Interviewer: What is the target, and where does the binder sit on it?

Designer: The target is ThiS from Chlorobiaceae, a small sulfur carrier protein of thiamine biosynthesis. A helical minibinder of 93 residues lies across its strands and neighbouring loops. The structures are computed, and every statement about binding is a prediction from a modelled interface, with nothing measured.

Interviewer: The target sequence is: MICITLNGEKREFPSGSSVADLLKLECAALQKVAVVVNENIVRADERASVMLQDNDQVEILVFAGGG

The starting binder is: GKERLSFTELRREFLHFLKSPDTTIEKAVKYIAEIAKKYDEEDVQKLIKFVITTLIDVFGYSKETIIKEIAKHLGKDNPEIIDFVIKFLKSLQ

Computed backbone of the complex, before any changes:
């Protein structure tokens, strides 16, 4: 298990979880979102290959009206 | 020797801009130019990556459109920003 900070709150995930896995578990996989890990944006096309690490600072930024 | 952008400030500064209903790529480019004058190069590069990725992933702009607009609005005054943007866009899959 790893522990990250997600939108300011601590969360636990299995070791080896990707950013894509995070979005799926947080019910954000179908939303228009930007994901930032440790002040670096993670592109939609790299989310499955970017792995979460212990103590990562993660933010999911949801856009309601984007086009 | 510029100021440092905190993670919260990076998010706040740009989310306010991106969520505006009249946001255009021209406004995004001008915002990058203003931030580049005030903040450290590392922070500006993080912001540029965030802006460009959001324009592609959320707003559906093509890489070609982004390059064209950045060259159009920043060309003479910000060659290093344009170079960084081109290199970043080429690194995308």
């Amino acid at each position: 298990m790893i522990c990250i900070t997600l939108n300011g709150e601590k969360r636990e995930f299995p070791s080896g979880s990707s950013v894509a896995d995070l979005l799926k578990l947080e019910c954000a996989a179908l939303q228009k979102v930007a994901v930032v890990v440790n002040e670096n944006i993670v592109r939609a096309d790299e989310r499955a290959s970017v792995m979460l690490q212990d103590n990562d600072q993660v933010e999911i930024l949801v856009f309601a009206g984007g086009g | 020797g510029k100021e440092r952008l905190s993670f919260t400030e990076l998010r706040r500064e740009f989310l306010h801009f991106l969520k505006s209903p009249d946001t255009t790529i021209e406004k995004a480019v001008k915002y990058i130019a203003e931030i580049a004058k005030k903040y450290d190069e590392e922070d500006v590069q993080k912001l540029i990556k965030f802006v460009i990725t959001t324009l592609i992933d959320v707003f559906g702009y093509s890489k070609e459109t982004i390059i064209k607009e950045i060259a159009k609005h920043l060309g003479k005054d910000n060659p290093e920003i344009i170079d960084f943007v081109i290199k970043f866009l080429k690194s995308l899959q």

The first trial is K19Y/T53E/T54Q. What do those binder residues do?

Designer: K19 hydrogen-bonds to the backbone of target V62, K19 and T54 touch target F63, and T53 meets target I41 and R43. Predicted affinity decreases. The variant cannot be placed reliably, so contacts cannot say which replacement is responsible.

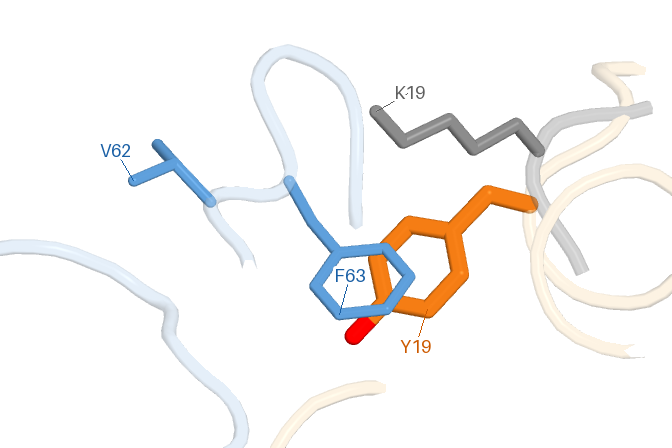
K19Y, overlaid on the earlier pose, beside target V62 and F63, with the old side chain gray, the new one orange and target residues blue. Here and below, any dashes link polar atoms that lie close in one sampled model; the discussion ignores those that don't recur across predictions.

Interviewer: What about T8R/R12Y/T53V, again from the starting design?

Designer: T8 and R12 have no lasting target contact, while T53 lies against target I41 and R43. Predicted affinity increases, making this the best design so far. V53 keeps both neighbours, R8 grazes target E59, and Y12 has no consistent partner. Valine resembles threonine with a methyl in place of the hydroxyl, which may suit the nonpolar I41, though its effect is not isolated.

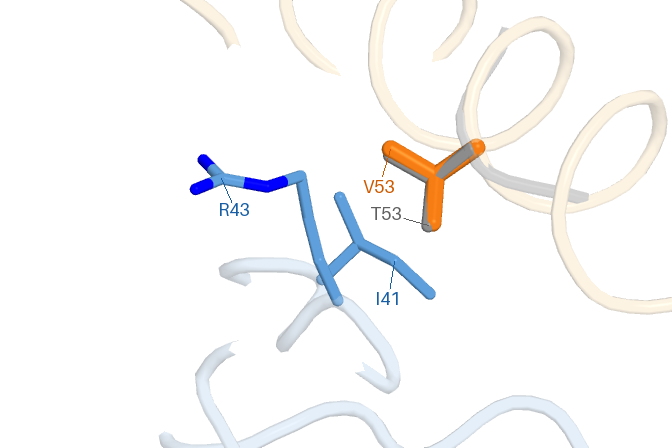
T53V beside target I41 and R43.

Interviewer: With those replacements carried forward, how does R8L/V58A fare?

Designer: R8 only brushes target E59, whereas V58 rests against target K32 and F63. The pair is predicted to weaken binding greatly, and no dependable pose emerges. Alanine may leave too little side chain to cover the target's aromatic ring, but losing the arginine could also matter.

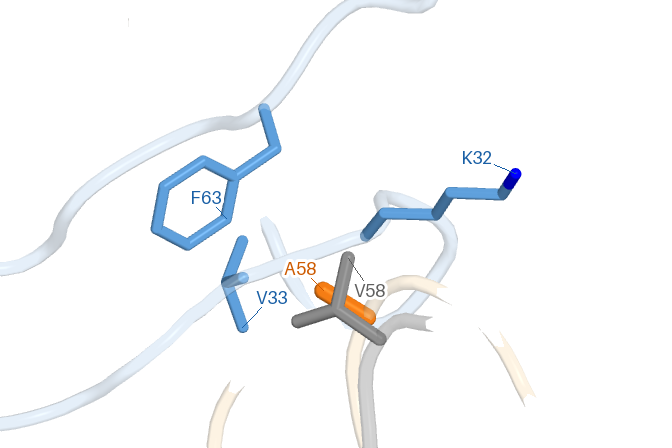
V58A near target K32, V33 and F63.

Interviewer: And V58T/L92N?

Designer: V58 touches target K32 and F63, and L92 leans on target R43. Predicted affinity decreases. Both new residues keep those partners, the N92 backbone hydrogen-bonds to R43, and binder R8 settles against target E59. The contacts alone don't explain the decline, though placing polar groups where hydrocarbon sat may be costly.

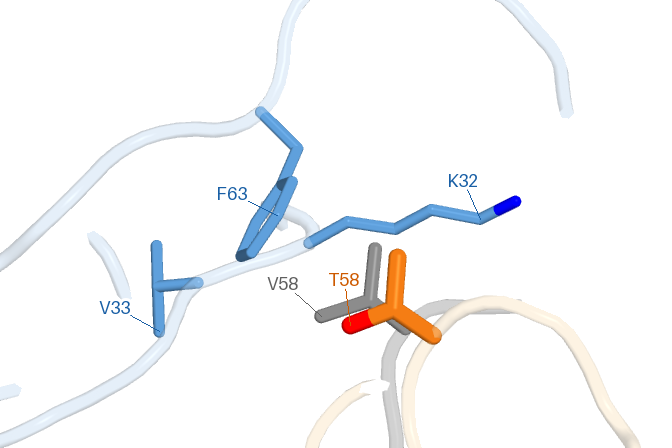
V58T near target K32, V33 and F63.

Interviewer: What happens with R8E/F59L/L92N?

Designer: Binder R8 skims target E59, binder F59 meets target F63, and L92 touches target R43. Predicted affinity decreases sharply, leaving the pose uncertain. The new glutamate might repel target E59, and leucine gives up a contact between aromatic rings, but the causes cannot be separated.

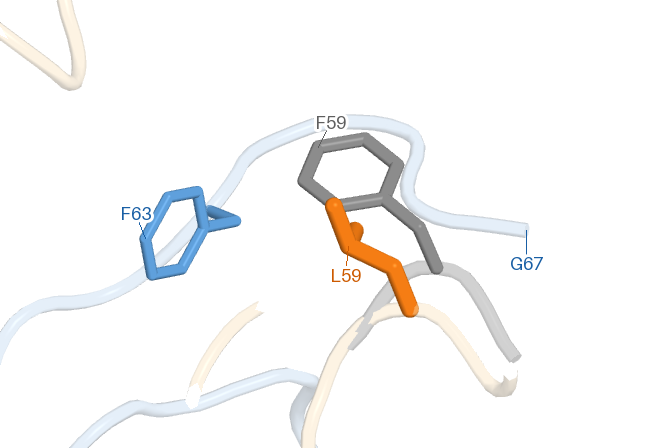
F59L, overlaid on the earlier pose, with target F63 and G67.

Interviewer: How does the K49W/F59W trial go?

Designer: K49 lightly contacts target I41, and F59 sits against target F63. These replacements are predicted to weaken binding. There is no trustworthy pose, so crowding by the bulky tryptophans is only a guess.

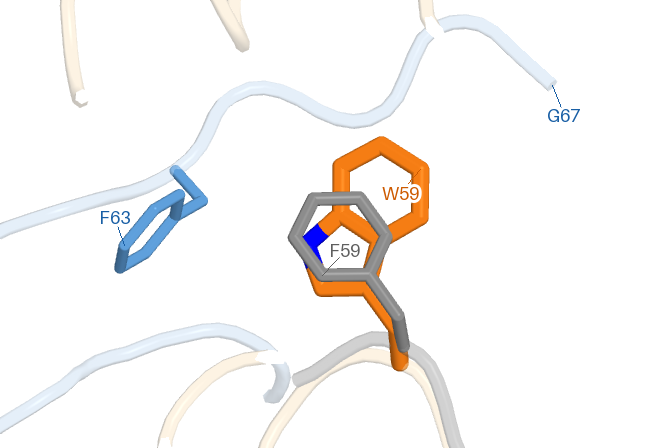
F59W with target F63 and G67.

Interviewer: What about F7L/F50W?

Designer: Binder F7 touches target E39, and F50 covers target V36, I41 and L61, a hydrophobic patch. Predicted affinity decreases, with no clear placement for the variant. Tryptophan may fit that patch less well than phenylalanine, although F7L could contribute.

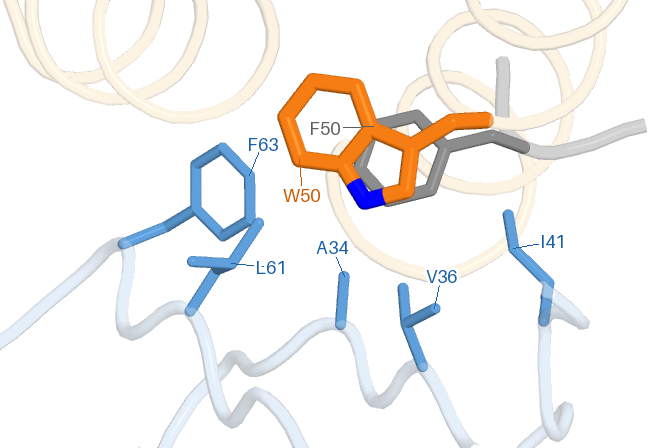
F50W among target A34, V36, I41, L61 and F63.

Interviewer: And R11L/V58I?

Designer: R11 touches target V36 and forms a salt bridge with target E59, while V58 meets target K32 and F63. Predicted affinity increases greatly, and this becomes the best design so far. L11 retains V36 without the salt bridge, and I58 retains both partners. Binder R8 now rests on target E59, binder D57 trades its hydrogen bond to the target A44 backbone for a salt bridge with target R43, and binder D43 approaches the like-charged target E39. Better hydrophobic coverage of V36 and F63 is a plausible reason, but neither replacement can take the credit alone.

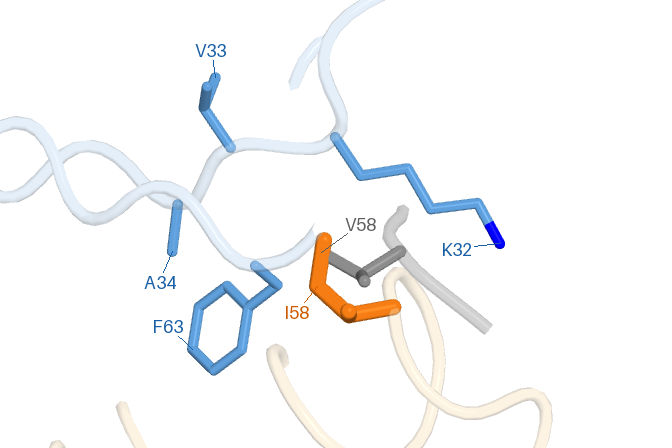
V58I near target K32, V33, A34 and F63.

Interviewer: Building on that design, what does L18Q/L92F do?

Designer: L18 contacts target F63, and L92 contacts target R43. The combination is predicted to weaken binding. Both contacts survive, while binder L11 gains target L61 and binder F50 gains target A34. However, binder K19 loses target F63 and its hydrogen bond to target V62. Loosening around F63 may outweigh the gains.

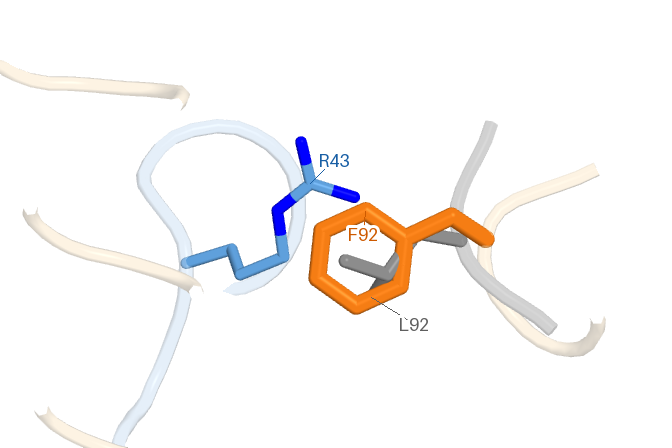
L92F beside target R43.

Interviewer: How about V53M/Q93F?

Designer: V53 sits on target I41 and R43, while Q93, at the binder's end, grazes target R43 and D45. There is a large decrease in predicted affinity, and the pose is unresolved. Methionine may be too long for this spot, though the terminal phenylalanine is another candidate.

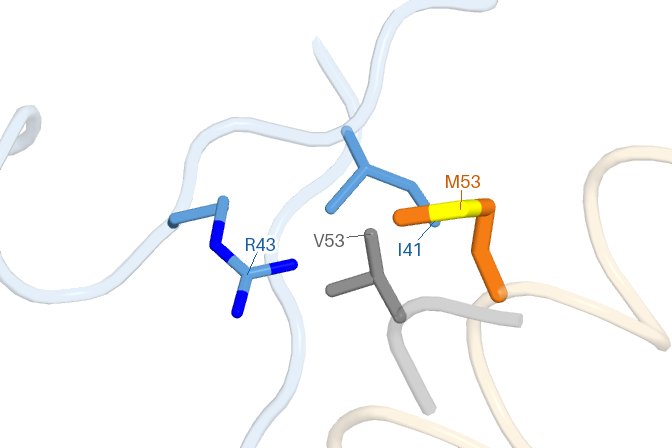
V53M beside target I41 and R43.

Interviewer: What is predicted for F50L/D57R?

Designer: F50 spans target V36, I41 and L61, and D57 pairs with the positive charge of target R43. Predicted affinity decreases steeply. Without a reliable pose, the reasons are inferred from chemistry: leucine covers less of the patch, and arginine could turn attraction to R43 into repulsion.

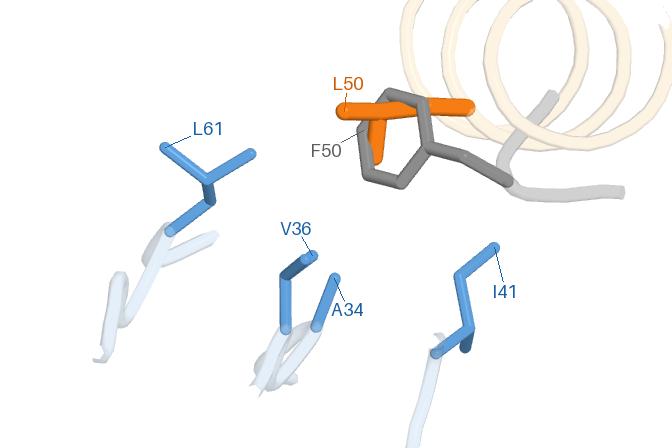
F50L among target A34, V36, I41 and L61.

Interviewer: And for K49Y/I58W?

Designer: K49 just reaches target I41, and I58 lies against target K32 and F63. This trial is predicted to weaken binding severely, with no settled arrangement. Taken with the alanine and threonine variants, it suggests that binder position 58 prefers a medium-sized nonpolar side chain, although each came with another replacement.

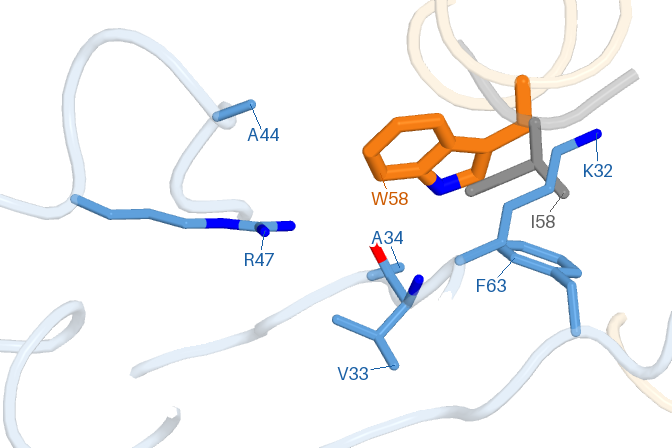
I58W with target K32, V33, A34, A44, R47 and F63.

Interviewer: What comes of V53I/L92D/Q93E?

Designer: V53 meets target I41 and R43, L92 also touches R43, and Q93 brushes target R43 and D45. Predicted affinity decreases greatly. I53 keeps its neighbours and D92 forms a salt bridge with R43, but E93 has no stable contact and binder K19 leaves target F63. The salt bridge may not repay the loss of leucine's nonpolar contact, or isoleucine may be too bulky here.

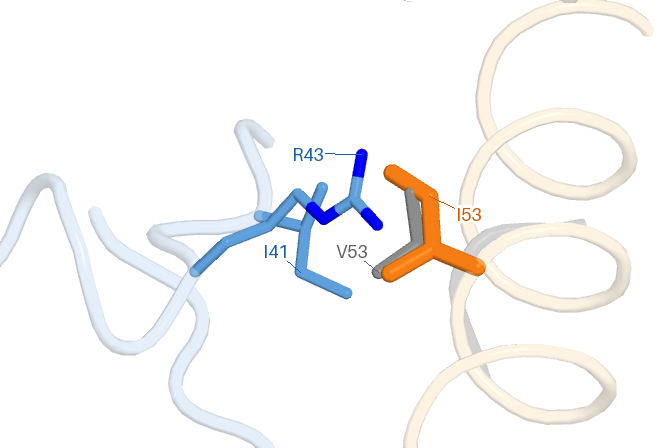
V53I beside target I41 and R43.

Interviewer: How does F50L/D57H/L92F compare with the best design so far?

Designer: F50 covers target V36, I41 and L61, while target R43 has a salt bridge with D57 and a contact with L92. The replacements are predicted to weaken binding by a wide margin, and the variant's placement is unclear. Both trials containing F50L fare badly, but both also remove the acid at binder position 57, so either loss could be responsible.

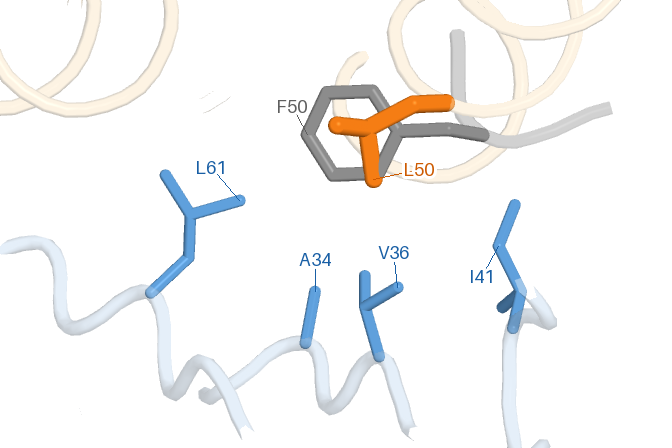
F50L with target A34, V36, I41 and L61.

Interviewer: What about L15Q/D57E?

Designer: L15 lies on target L61 and F63, and D57 has its salt bridge with target R43. The pair is predicted to strengthen binding and becomes the best design so far. Q15 keeps both contacts and hydrogen-bonds to the target V62 backbone, a bond that binder K19 gives up. E57 rests along target R43 and A44, exchanging the salt bridge for a hydrogen bond to the A44 backbone. Both new side chains may help by reaching backbone groups with their polar tips while their stems maintain contact.

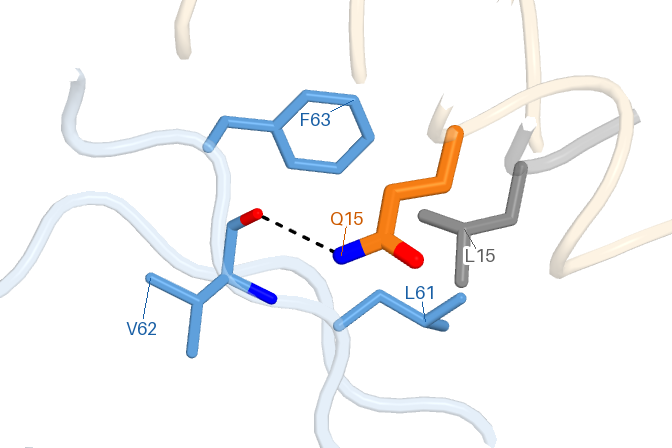
L15Q beside target L61, V62 and F63.

Interviewer: Keeping those, how does K19N/I25A fare?

Designer: K19 touches target F63, and I25, in the binder's second helix, has no regular target partner. Predicted affinity is essentially unchanged, so the pair is not kept. N19 still meets F63 and hydrogen-bonds to the backbone of target V62 and A64, while binder Y12 loses a contact it had acquired with target E59. The gains and losses may cancel, since new hydrogen bonds must also pay for displacing water.

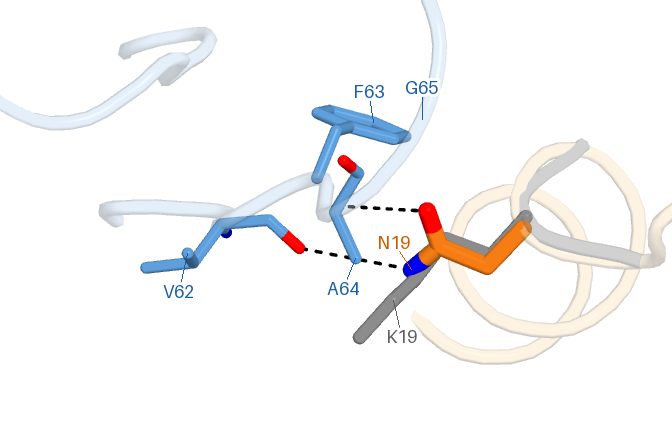
K19N near target V62, F63, A64 and G65.

Interviewer: And K2L/F50T?

Designer: K2, in a binder loop, makes no sustained target contact, while F50 now covers target A34, V36, I41 and L61. Predicted affinity decreases. L2 finds no partner either, and T50 retains only I41. Binder F14 gains target F63, and binder Y12 loses target E59. Uncovering the hydrophobic patch is the likeliest explanation.

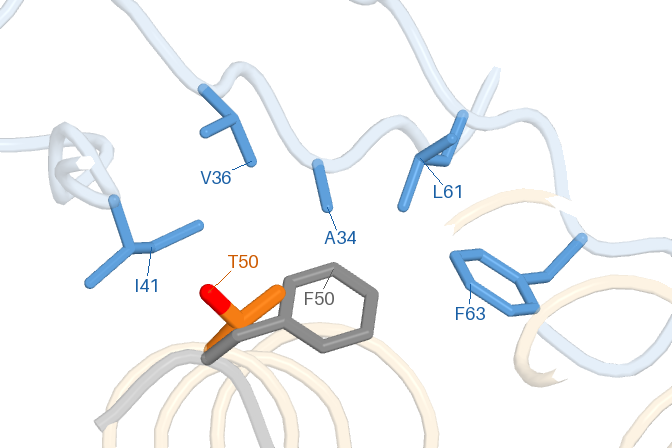
F50T among target A34, V36, I41, L61 and F63.

Interviewer: What happens with F7N/K19Y?

Designer: F7 rests against target E39, and K19 against target F63. These replacements are predicted to weaken binding greatly, and no credible pose results. Both trials containing K19Y lose ground, so tyrosine may fit poorly there, but removing the ring at binder position 7 could matter as much.

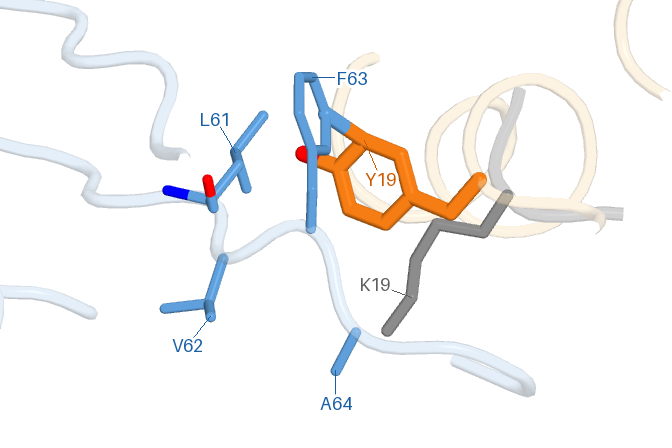
K19Y near target L61, V62, F63 and A64.

Interviewer: Which design is best overall?

Designer: The one carrying T8R/R11L/R12Y/L15Q/T53V/D57E/V58I. Its predicted affinity is far above that of the start, and its interface is modelled with confidence. Its sequence is: GKERLSFRELLYEFQHFLKSPDTTIEKAVKYIAEIAKKYDEEDVQKLIKFVIVTLIEIFGYSKETIIKEIAKHLGKDNPEIIDFVIKFLKSLQ

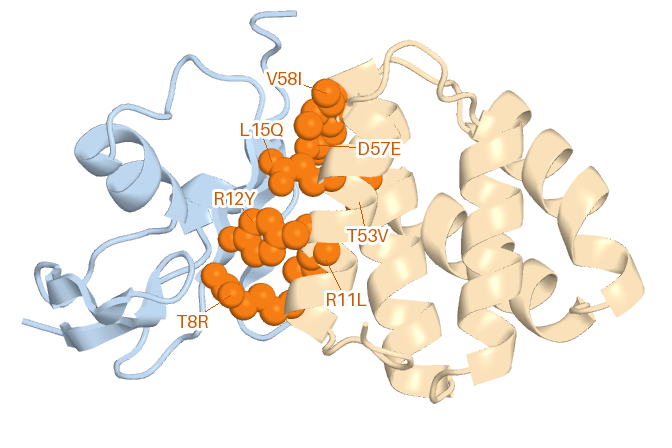
The final complex, with the target pale blue, the binder pale orange and side chains that differ from the start as orange spheres.

Interviewer: So what does this target want from a binder?

Designer: The predictions favor a closely fitted hydrophobic centre. Binder F50 covers target A34, V36, I41 and L61, flanked by L11 on V36 and a compact V53 on I41. Target F63 is surrounded by binder Q15, L18, K19, T54, I58 and F59, with isoleucine the preferred size among those tried at 58.

Around that centre, they favor polar groups with enough reach. Binder Q15 and E57 hydrogen-bond to the target backbone at V62 and A44. Binder R8 and Y12 engage target N7 and E59, binder F7 and the positive K46 meet target E39, and a nonpolar binder L92 lies along target R43.

Since the replacements came in groups, the cautions are inferences. The predictions disfavor replacing the binder's phenylalanines at 7, 50 and 59, going larger than valine at 53, losing the acid at 57, putting a tiny, polar or very bulky residue at 58, and introducing tyrosine at 19. They also disfavor trading leucine at 92 for a polar residue, even when a hydrogen bond or salt bridge appears in return.